The target is the type III effector AvrRps4 from the Pseudomonas syringae group.

Target sequence: MRQEIEDKQLMVNNLTDELQDAIDEANPAEIANTSQQLRHARADLADLQRRFAVLRNEDRRINQ

Starting binder sequence: SLTQAEKVEKLRLMLRERVKQFRADVEAAETLDEAEELFAEVKRDAQALLANSGIVPPAAPKAELLVSKSVDIAQIYFENRKDAILEAMQ

Backbone model:
Amino acid sequence: MRQEIEDKQLMVNNLTDELQDAIDEANPAEIANTSQQLRHARADLADLQRRFAVLRNEDRRINQ
Amino acid sequence: SLTQAEKVEKLRLMLRERVKQFRADVEAAETLDEAEELFAEVKRDAQALLANSGIVPPAAPKAELLVSKSVDIAQIYFENRKDAILEAMQ
Repeated sequence: MRQEIEDKQLMVNNLTDELQDAIDEANPAEIANTSQQLRHARADLADLQRRFAVLRNEDRRINQ
Repeated sequence: SLTQAEKVEKLRLMLRERVKQFRADVEAAETLDEAEELFAEVKRDAQALLANSGIVPPAAPKAELLVSKSVDIAQIYFENRKDAILEAMQ
């Protein structure tokens, strides 16, 4: 779970750099494409973080 | 005087520099409140850059796209820092 979060975080960071490059190149198609990929990657990351938080809270509750 | 295309390029460069500065500032923030205040500030500054740009239709949608995507990038730096602060609190 933590490794999946780190991998997705790296993907988000790389796509952010790509979006900046697309803006610098004034490439509307690449801006749209990279923006869509970023939306997906950010949604995946948020889902992983929610699932990890649930697992951690369940672990704490059991070990009380 | 600057053409509309030159104004758009000037705006792009100013936004890039402002977001670069925000990245440096937010990475140094030690609390969630500091990071939130910095993010609110960069959003206001991006809107001010647009408002002061002198860009008019038909170029205005391009300028609005630049601001929107620059703010999207700033939001990612903001969220990364929030995650780092929250992780350090554990």

Every structure and binding outcome described here comes from prediction, and none from measurement.

## Candidate 1: position 62

A change is made to the binder: lysine 62 to tyrosine. The predicted outcome for binding is a large improvement. Lys62, in the binder's third helix, has no steady partner, whereas the tyrosine grazes Ala26, Pro28 and Ile31 of the target. Binder Lys69 meanwhile loses contact with target Ile23. An aromatic ring plausibly suits this nonpolar patch better than a charged chain, although such light contacts explain the size of the gain only in part. This candidate becomes the running best.

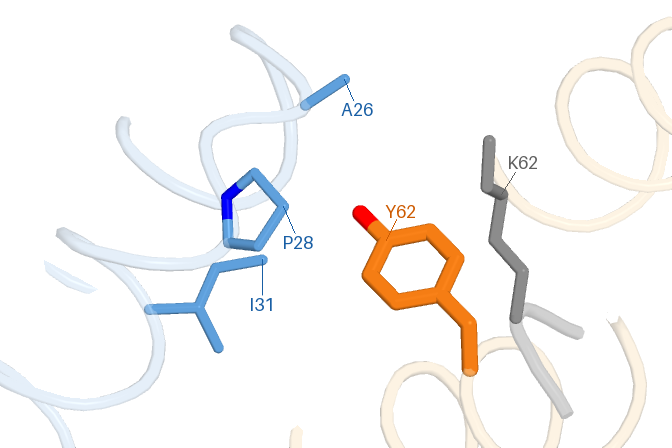
Lysine 62 to tyrosine, with the old side chain in gray, the new one in orange, and target Ala26, Pro28 and Ile31 in blue. Each close-up shows one of several predicted models, with close polar atoms joined by dashes; only those that persist from model to model count as bonds in the text.

## Candidate 2: position 66

The leucine 66 to histidine variant is predicted to be strongly affinity-lowering. Leu66, also in the third helix, only brushes target Ile23. With histidine there, the binder cannot be placed reliably on the target, so no new contacts can be read. A polar ring may be ill suited to this nonpolar spot, and leucine stays.

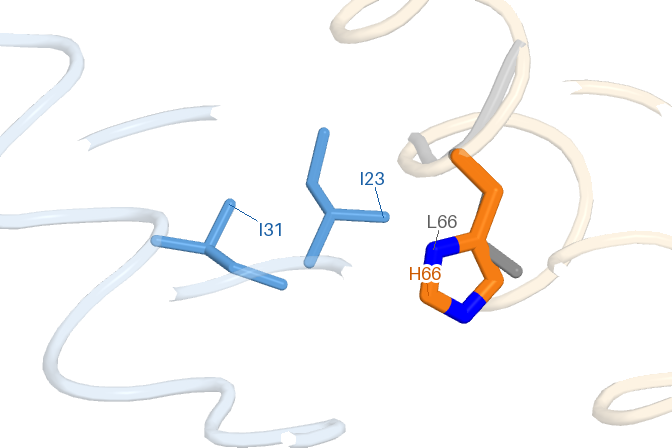
Leucine 66 to histidine, laid onto the running best's pose beside target Ile23 and Ile31.

## Candidate 3: position 73

Between the running best and the isoleucine 73 to threonine variant, the better predicted binder is the running best, by far. Ile73 extends from the third helix to lie against target Thr16, Leu19 and Gln20. The variant yields no dependable complex. Threonine keeps the branched shape but is shorter and carries a hydroxyl, which suggests that this site needs nonpolar bulk.

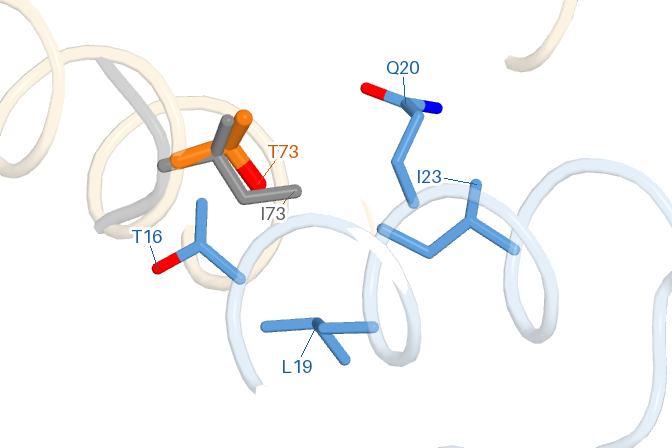
Isoleucine 73 to threonine, superimposed on the running best's pose near target Thr16, Leu19, Gln20 and Ile23.

## Candidate 4: position 69

Given the mutation of lysine 69 to leucine, binding is expected to be greatly diminished. Lys69, in the third helix, rests against target Ser35, with its positive charge near that of target Arg39. Leucine removes this pairing of like charges and meets target Leu19 and Ile23 instead. The exchange looks favorable, so the contacts do not explain the loss. One possibility is that the space accommodates a branched side chain poorly.

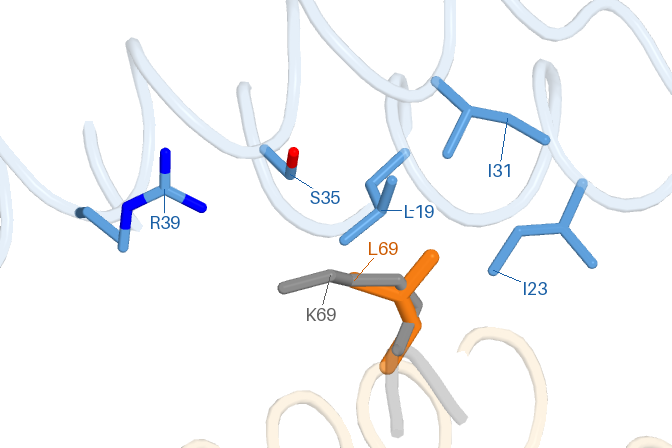
Lysine 69 to leucine among target Leu19, Ile23, Ile31, Ser35 and Arg39.

## Candidate 5: position 76

The binder is changed from isoleucine 76 to methionine, and the computed outcome for binding is a steep decline. Ile76, in the third helix, touches target Val12, Thr16, Leu38 and Arg42, while methionine keeps only Val12 and Thr16. Binder Gln75 takes up contact with Arg42, and binder Lys69 engages target Leu19 and Ser35, but binder Arg16 leaves target Gln20. Losing the direct link between position 76 and Arg42 may be part of the cost.

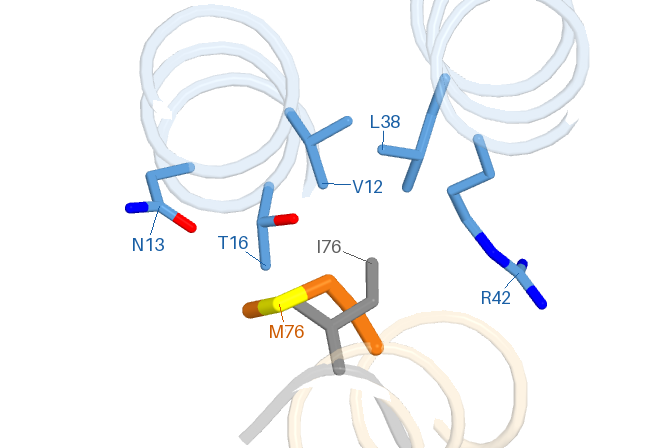
Isoleucine 76 to methionine, with target Val12, Asn13, Thr16, Leu38 and Arg42.

## Candidate 6: position 69

The lysine 69 to valine variant is modelled as affinity-lowering. Valine exchanges the lysine's contact with target Ser35 for Leu19, Ile23 and Ile31, and binder Tyr62 settles against Ile31 too. In the first helix, binder Arg12 gives up its salt bridge with target Asp24, instead meeting Ala26 and hydrogen bonding to the backbone of Ile23. The added nonpolar contact apparently does not repay the cost of fitting valine in.

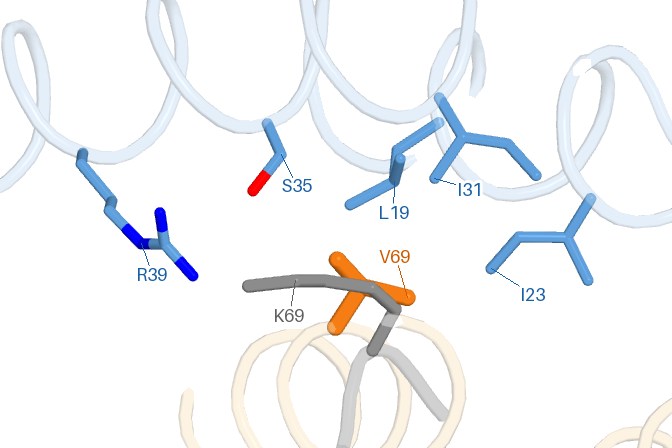
Lysine 69 to valine, facing target Leu19, Ile23, Ile31, Ser35 and Arg39.

## Candidate 7: position 65

Of the running best and the leucine 65 to phenylalanine variant, the running best is predicted to bind far better. Leu65, in the third helix, lightly touches target Ile31. Phenylalanine sits more fully against Ile31 and Ala32, and binder Lys69 gains a hydrogen bond to target Ser35. These gains do not account for the decline, though the rigid ring may be too large for the helix to seat well.

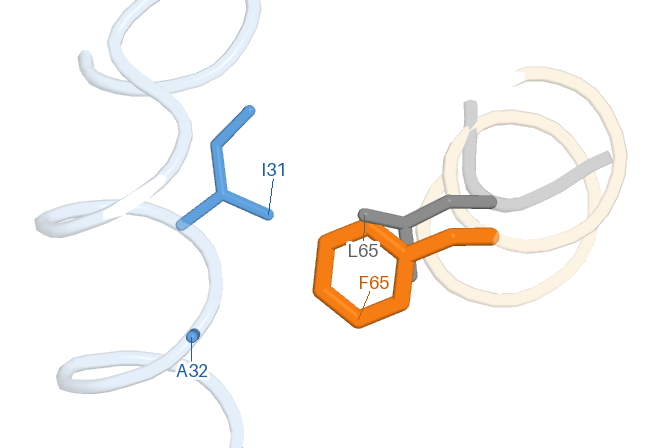
Leucine 65 to phenylalanine beside target Ile31 and Ala32.

## Candidate 8: position 77

With the mutation of tyrosine 77 to aspartate, expected binding is sharply diminished. Tyr77, in the third helix, leans on target Thr16, whereas the short aspartate finds no lasting partner. The likely penalty is the loss of the ring's cover over Thr16, perhaps compounded by aspartate's low tendency to form helices.

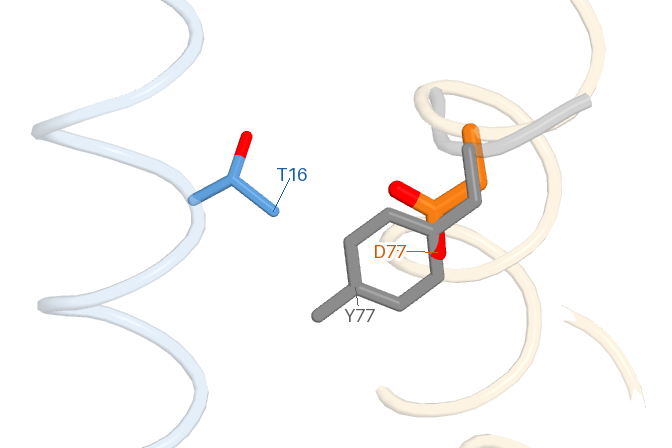
Tyrosine 77 to aspartate next to target Thr16.

## Candidate 9: position 16

The change is arginine 16 to glutamate, and the predicted outcome for binding is a large decline. From the first helix, Arg16 lies along target Gln20 and forms a salt bridge with target Asp24. No trustworthy arrangement of the complex emerges for the variant. Reversing the charge presumably turns the attraction to Asp24 into repulsion.

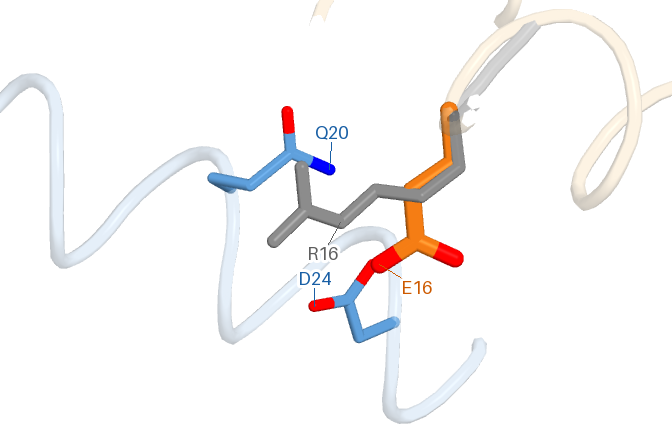
Arginine 16 to glutamate, overlaid on the running best's pose with target Gln20 and Asp24.

## Candidate 10: position 69

The lysine 69 to threonine variant is computed to be strongly affinity-lowering. Threonine touches target Leu19 and Ile31 in place of Ser35. Binder Tyr62 closes on Ile31 and binder Asp72 forms a salt bridge with target Arg39, but binder Asn80 loses its hydrogen bond to target Asn13. Branching may again be awkward here, with the added burden of a hydroxyl among nonpolar neighbors.

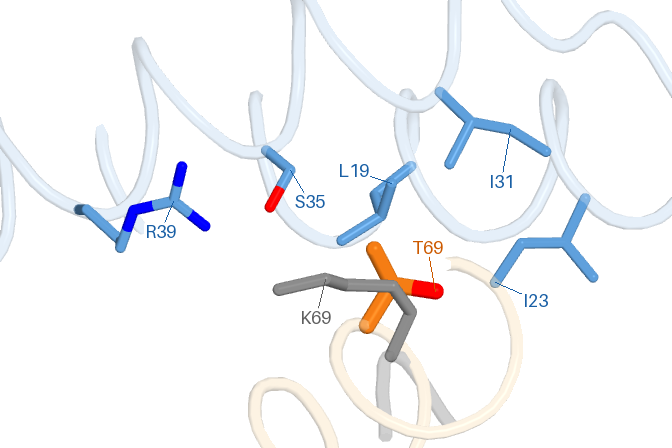
Lysine 69 to threonine, with target Leu19, Ile23, Ile31, Ser35 and Arg39.

## Candidate 11: position 16

When the arginine 16 to leucine variant is set against the running best, the better predicted binder is the running best. Leucine contacts target Ile23 and Asp24 but cannot reproduce the arginine's salt bridge. Binder Arg12 also loses its bridge to Asp24, turning to target Ala26 and the Ile23 backbone. The decline is milder than with glutamate, consistent with Asp24 preferring a positive neighbor and tolerating a neutral one better than an acid.

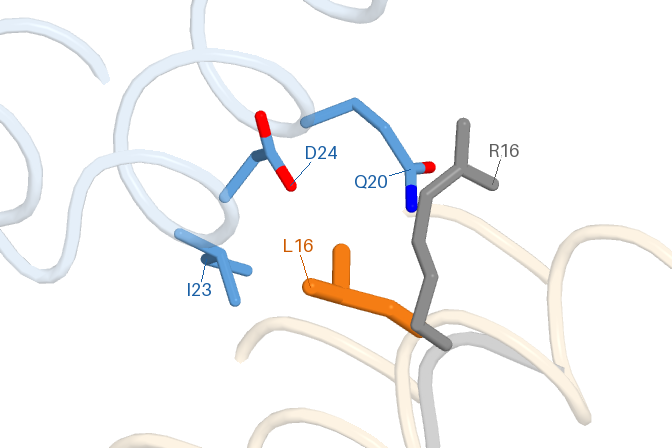
Arginine 16 to leucine near target Gln20, Ile23 and Asp24.

## Candidate 12: position 73

Given isoleucine 73 to serine, binding is expected to be much diminished. Serine offers little to replace the isoleucine's contact with target Thr16, Leu19 and Gln20, and the binder's placement becomes uncertain. Together with the threonine result, this suggests that small polar side chains cannot fill the site.

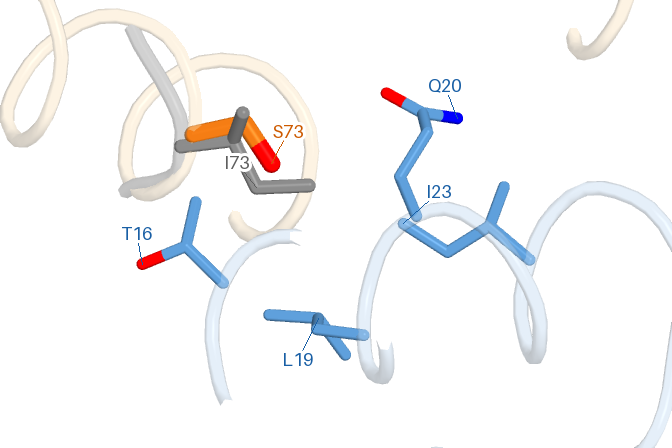
Isoleucine 73 to serine, laid onto the running best's pose against target Thr16, Leu19, Gln20 and Ile23.

## Candidate 13: position 76

A mutation is made in the binder: isoleucine 76 to threonine. The modelled outcome for binding is an improvement. Threonine gives up target Val12 and Leu38 but stays against Thr16 and hydrogen bonds to both Thr16 and Arg42. Target Arg42 also bonds to the backbone of binder Asp72, while losing its salt bridge with binder Glu79. Binder Lys69 gains contact with target Leu19 and a hydrogen bond to Ser35.

The substitution that fares badly at position 73 probably helps here because the hydroxyl finds polar partners. The running best now carries Tyr62 and Thr76.

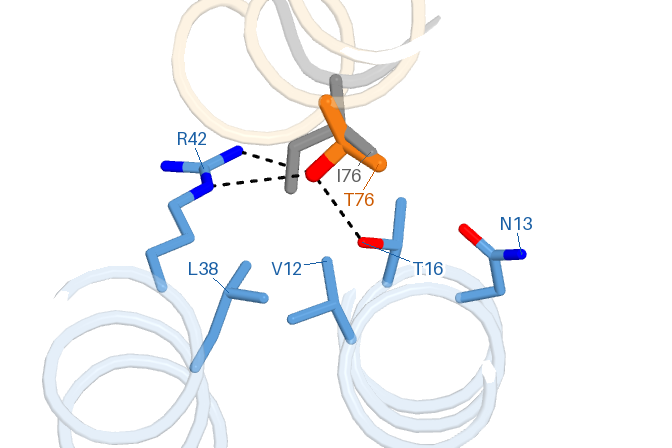
Isoleucine 76 to threonine among target Val12, Asn13, Thr16, Leu38 and Arg42.

## Candidate 14: position 69

The lysine 69 to methionine variant is predicted to be affinity-lowering. Methionine keeps the lysine's contacts with target Leu19 and Ser35 and adds Ile23 and Ile31, but the hydrogen bond to Ser35 is gone. Binder Asp72 gains a salt bridge with target Arg39. Methionine may retain the cost of a long side chain without the polar bond that partly offsets it.

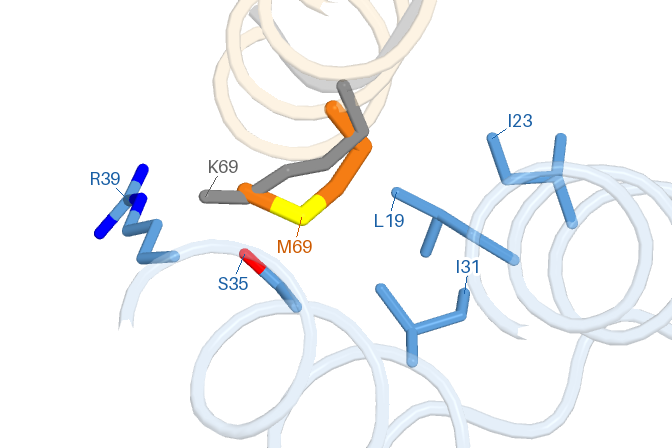
Lysine 69 to methionine beside target Leu19, Ile23, Ile31, Ser35 and Arg39.

## Candidate 15: position 62

Of the running best and the tyrosine 62 to valine variant, the better computed binder is the running best, by a wide margin. Tyr62 now rests on target Ile31, whereas valine makes no steady contact. A distant salt bridge gained between binder Glu87 and target Arg2 does not compensate. Position 62 appears to need reach as well as nonpolar character.

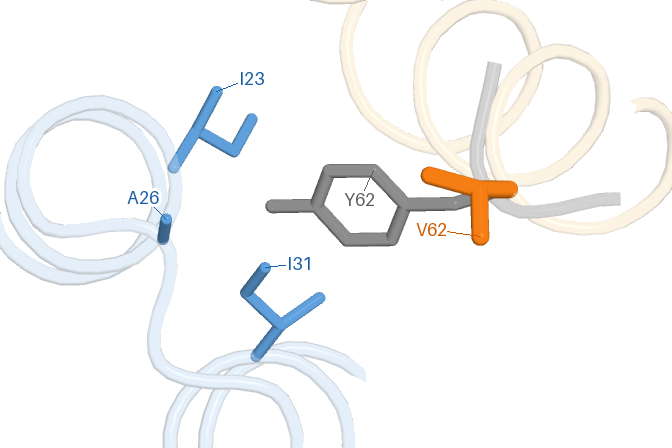
Tyrosine 62 to valine, with target Ile23, Ala26 and Ile31.

## Candidate 16: position 49

Given leucine 49 to methionine, binding is expected to be essentially unaltered. The position lies in the binder's second helix, and neither side chain holds any contact with the target. Exchanging similar nonpolar residues away from the interface plausibly matters little, and the running best keeps its leucine.

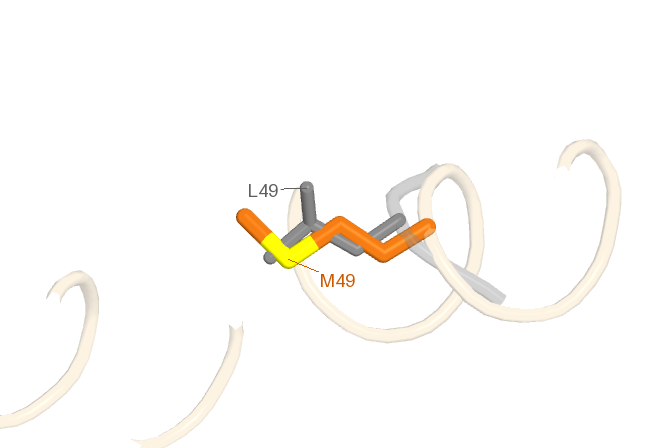
Leucine 49 to methionine, with no target residue near enough to be drawn.

## Candidate 17: position 69

The binder is changed from lysine 69 to alanine, and the predicted outcome for binding is an improvement. Alanine forgoes the hydrogen bond to target Ser35 and sets its methyl group against Leu19 and Ile23. Binder Tyr62 and Leu65 both gain contact with target Pro28, and Leu65 also meets target Ala32. Binder Arg12 no longer lies against target Asp24 but keeps their salt bridge.

Leucine, valine, threonine and methionine all reach Leu19 too, so touching it is not enough. Alanine's small size probably lets the neighboring binder residues settle closer. The mutation is kept.

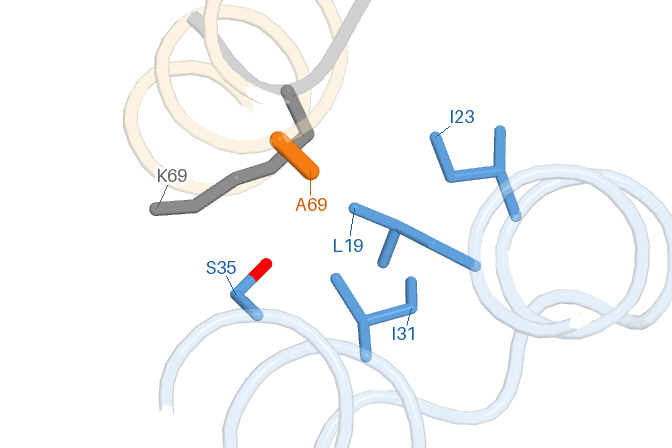
Lysine 69 to alanine, facing target Leu19, Ile23, Ile31 and Ser35.

## The resulting binder

The best design overall is candidate 17, which combines lysine 62 to tyrosine, isoleucine 76 to threonine and lysine 69 to alanine. It is predicted to bind far better than the start, and its interface is modelled with confidence.

Final binder sequence: SLTQAEKVEKLRLMLRERVKQFRADVEAAETLDEAEELFAEVKRDAQALLANSGIVPPAAPYAELLVSASVDIAQTYFENRKDAILEAMQ

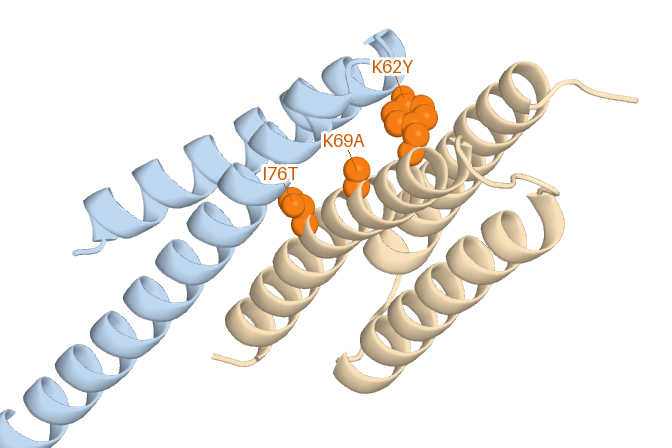
The whole final complex, with the target in pale blue, the binder in pale orange, and the side chains that differ from the start as orange spheres.

## What AvrRps4 asks of a binder

The predictions favor an interface carried mainly by the binder's third helix. Facing the target's nonpolar patch at Pro28, Ile31 and Ala32, they favor a far-reaching aromatic side chain at 62 and leucine at 65, with leucine retained at 66. Against target Leu19, they favor a small alanine at 69 and a bulky, nonpolar isoleucine at 73. Position 76 does best with threonine, whose hydroxyl can pair with target Thr16 and Arg42, while tyrosine at 77 covers Thr16.

From the first helix, Arg12 and Arg16 pair with target Asp24, and the predictions favor keeping the positive charge at 16. Binder Asp72, Gln75, Asn80 and Asp83 add polar bonds in the model, though these residues, like Arg12, are not tested by mutation.

The predictions disfavor an acidic or nonpolar replacement at 16, valine or lysine at 62, phenylalanine at 65, histidine at 66, long or branched side chains at 69, small polar ones at 73, methionine at 76 and aspartate at 77. Across the series, they favor a side chain matched to its site in size and polarity over one that simply touches more of the target.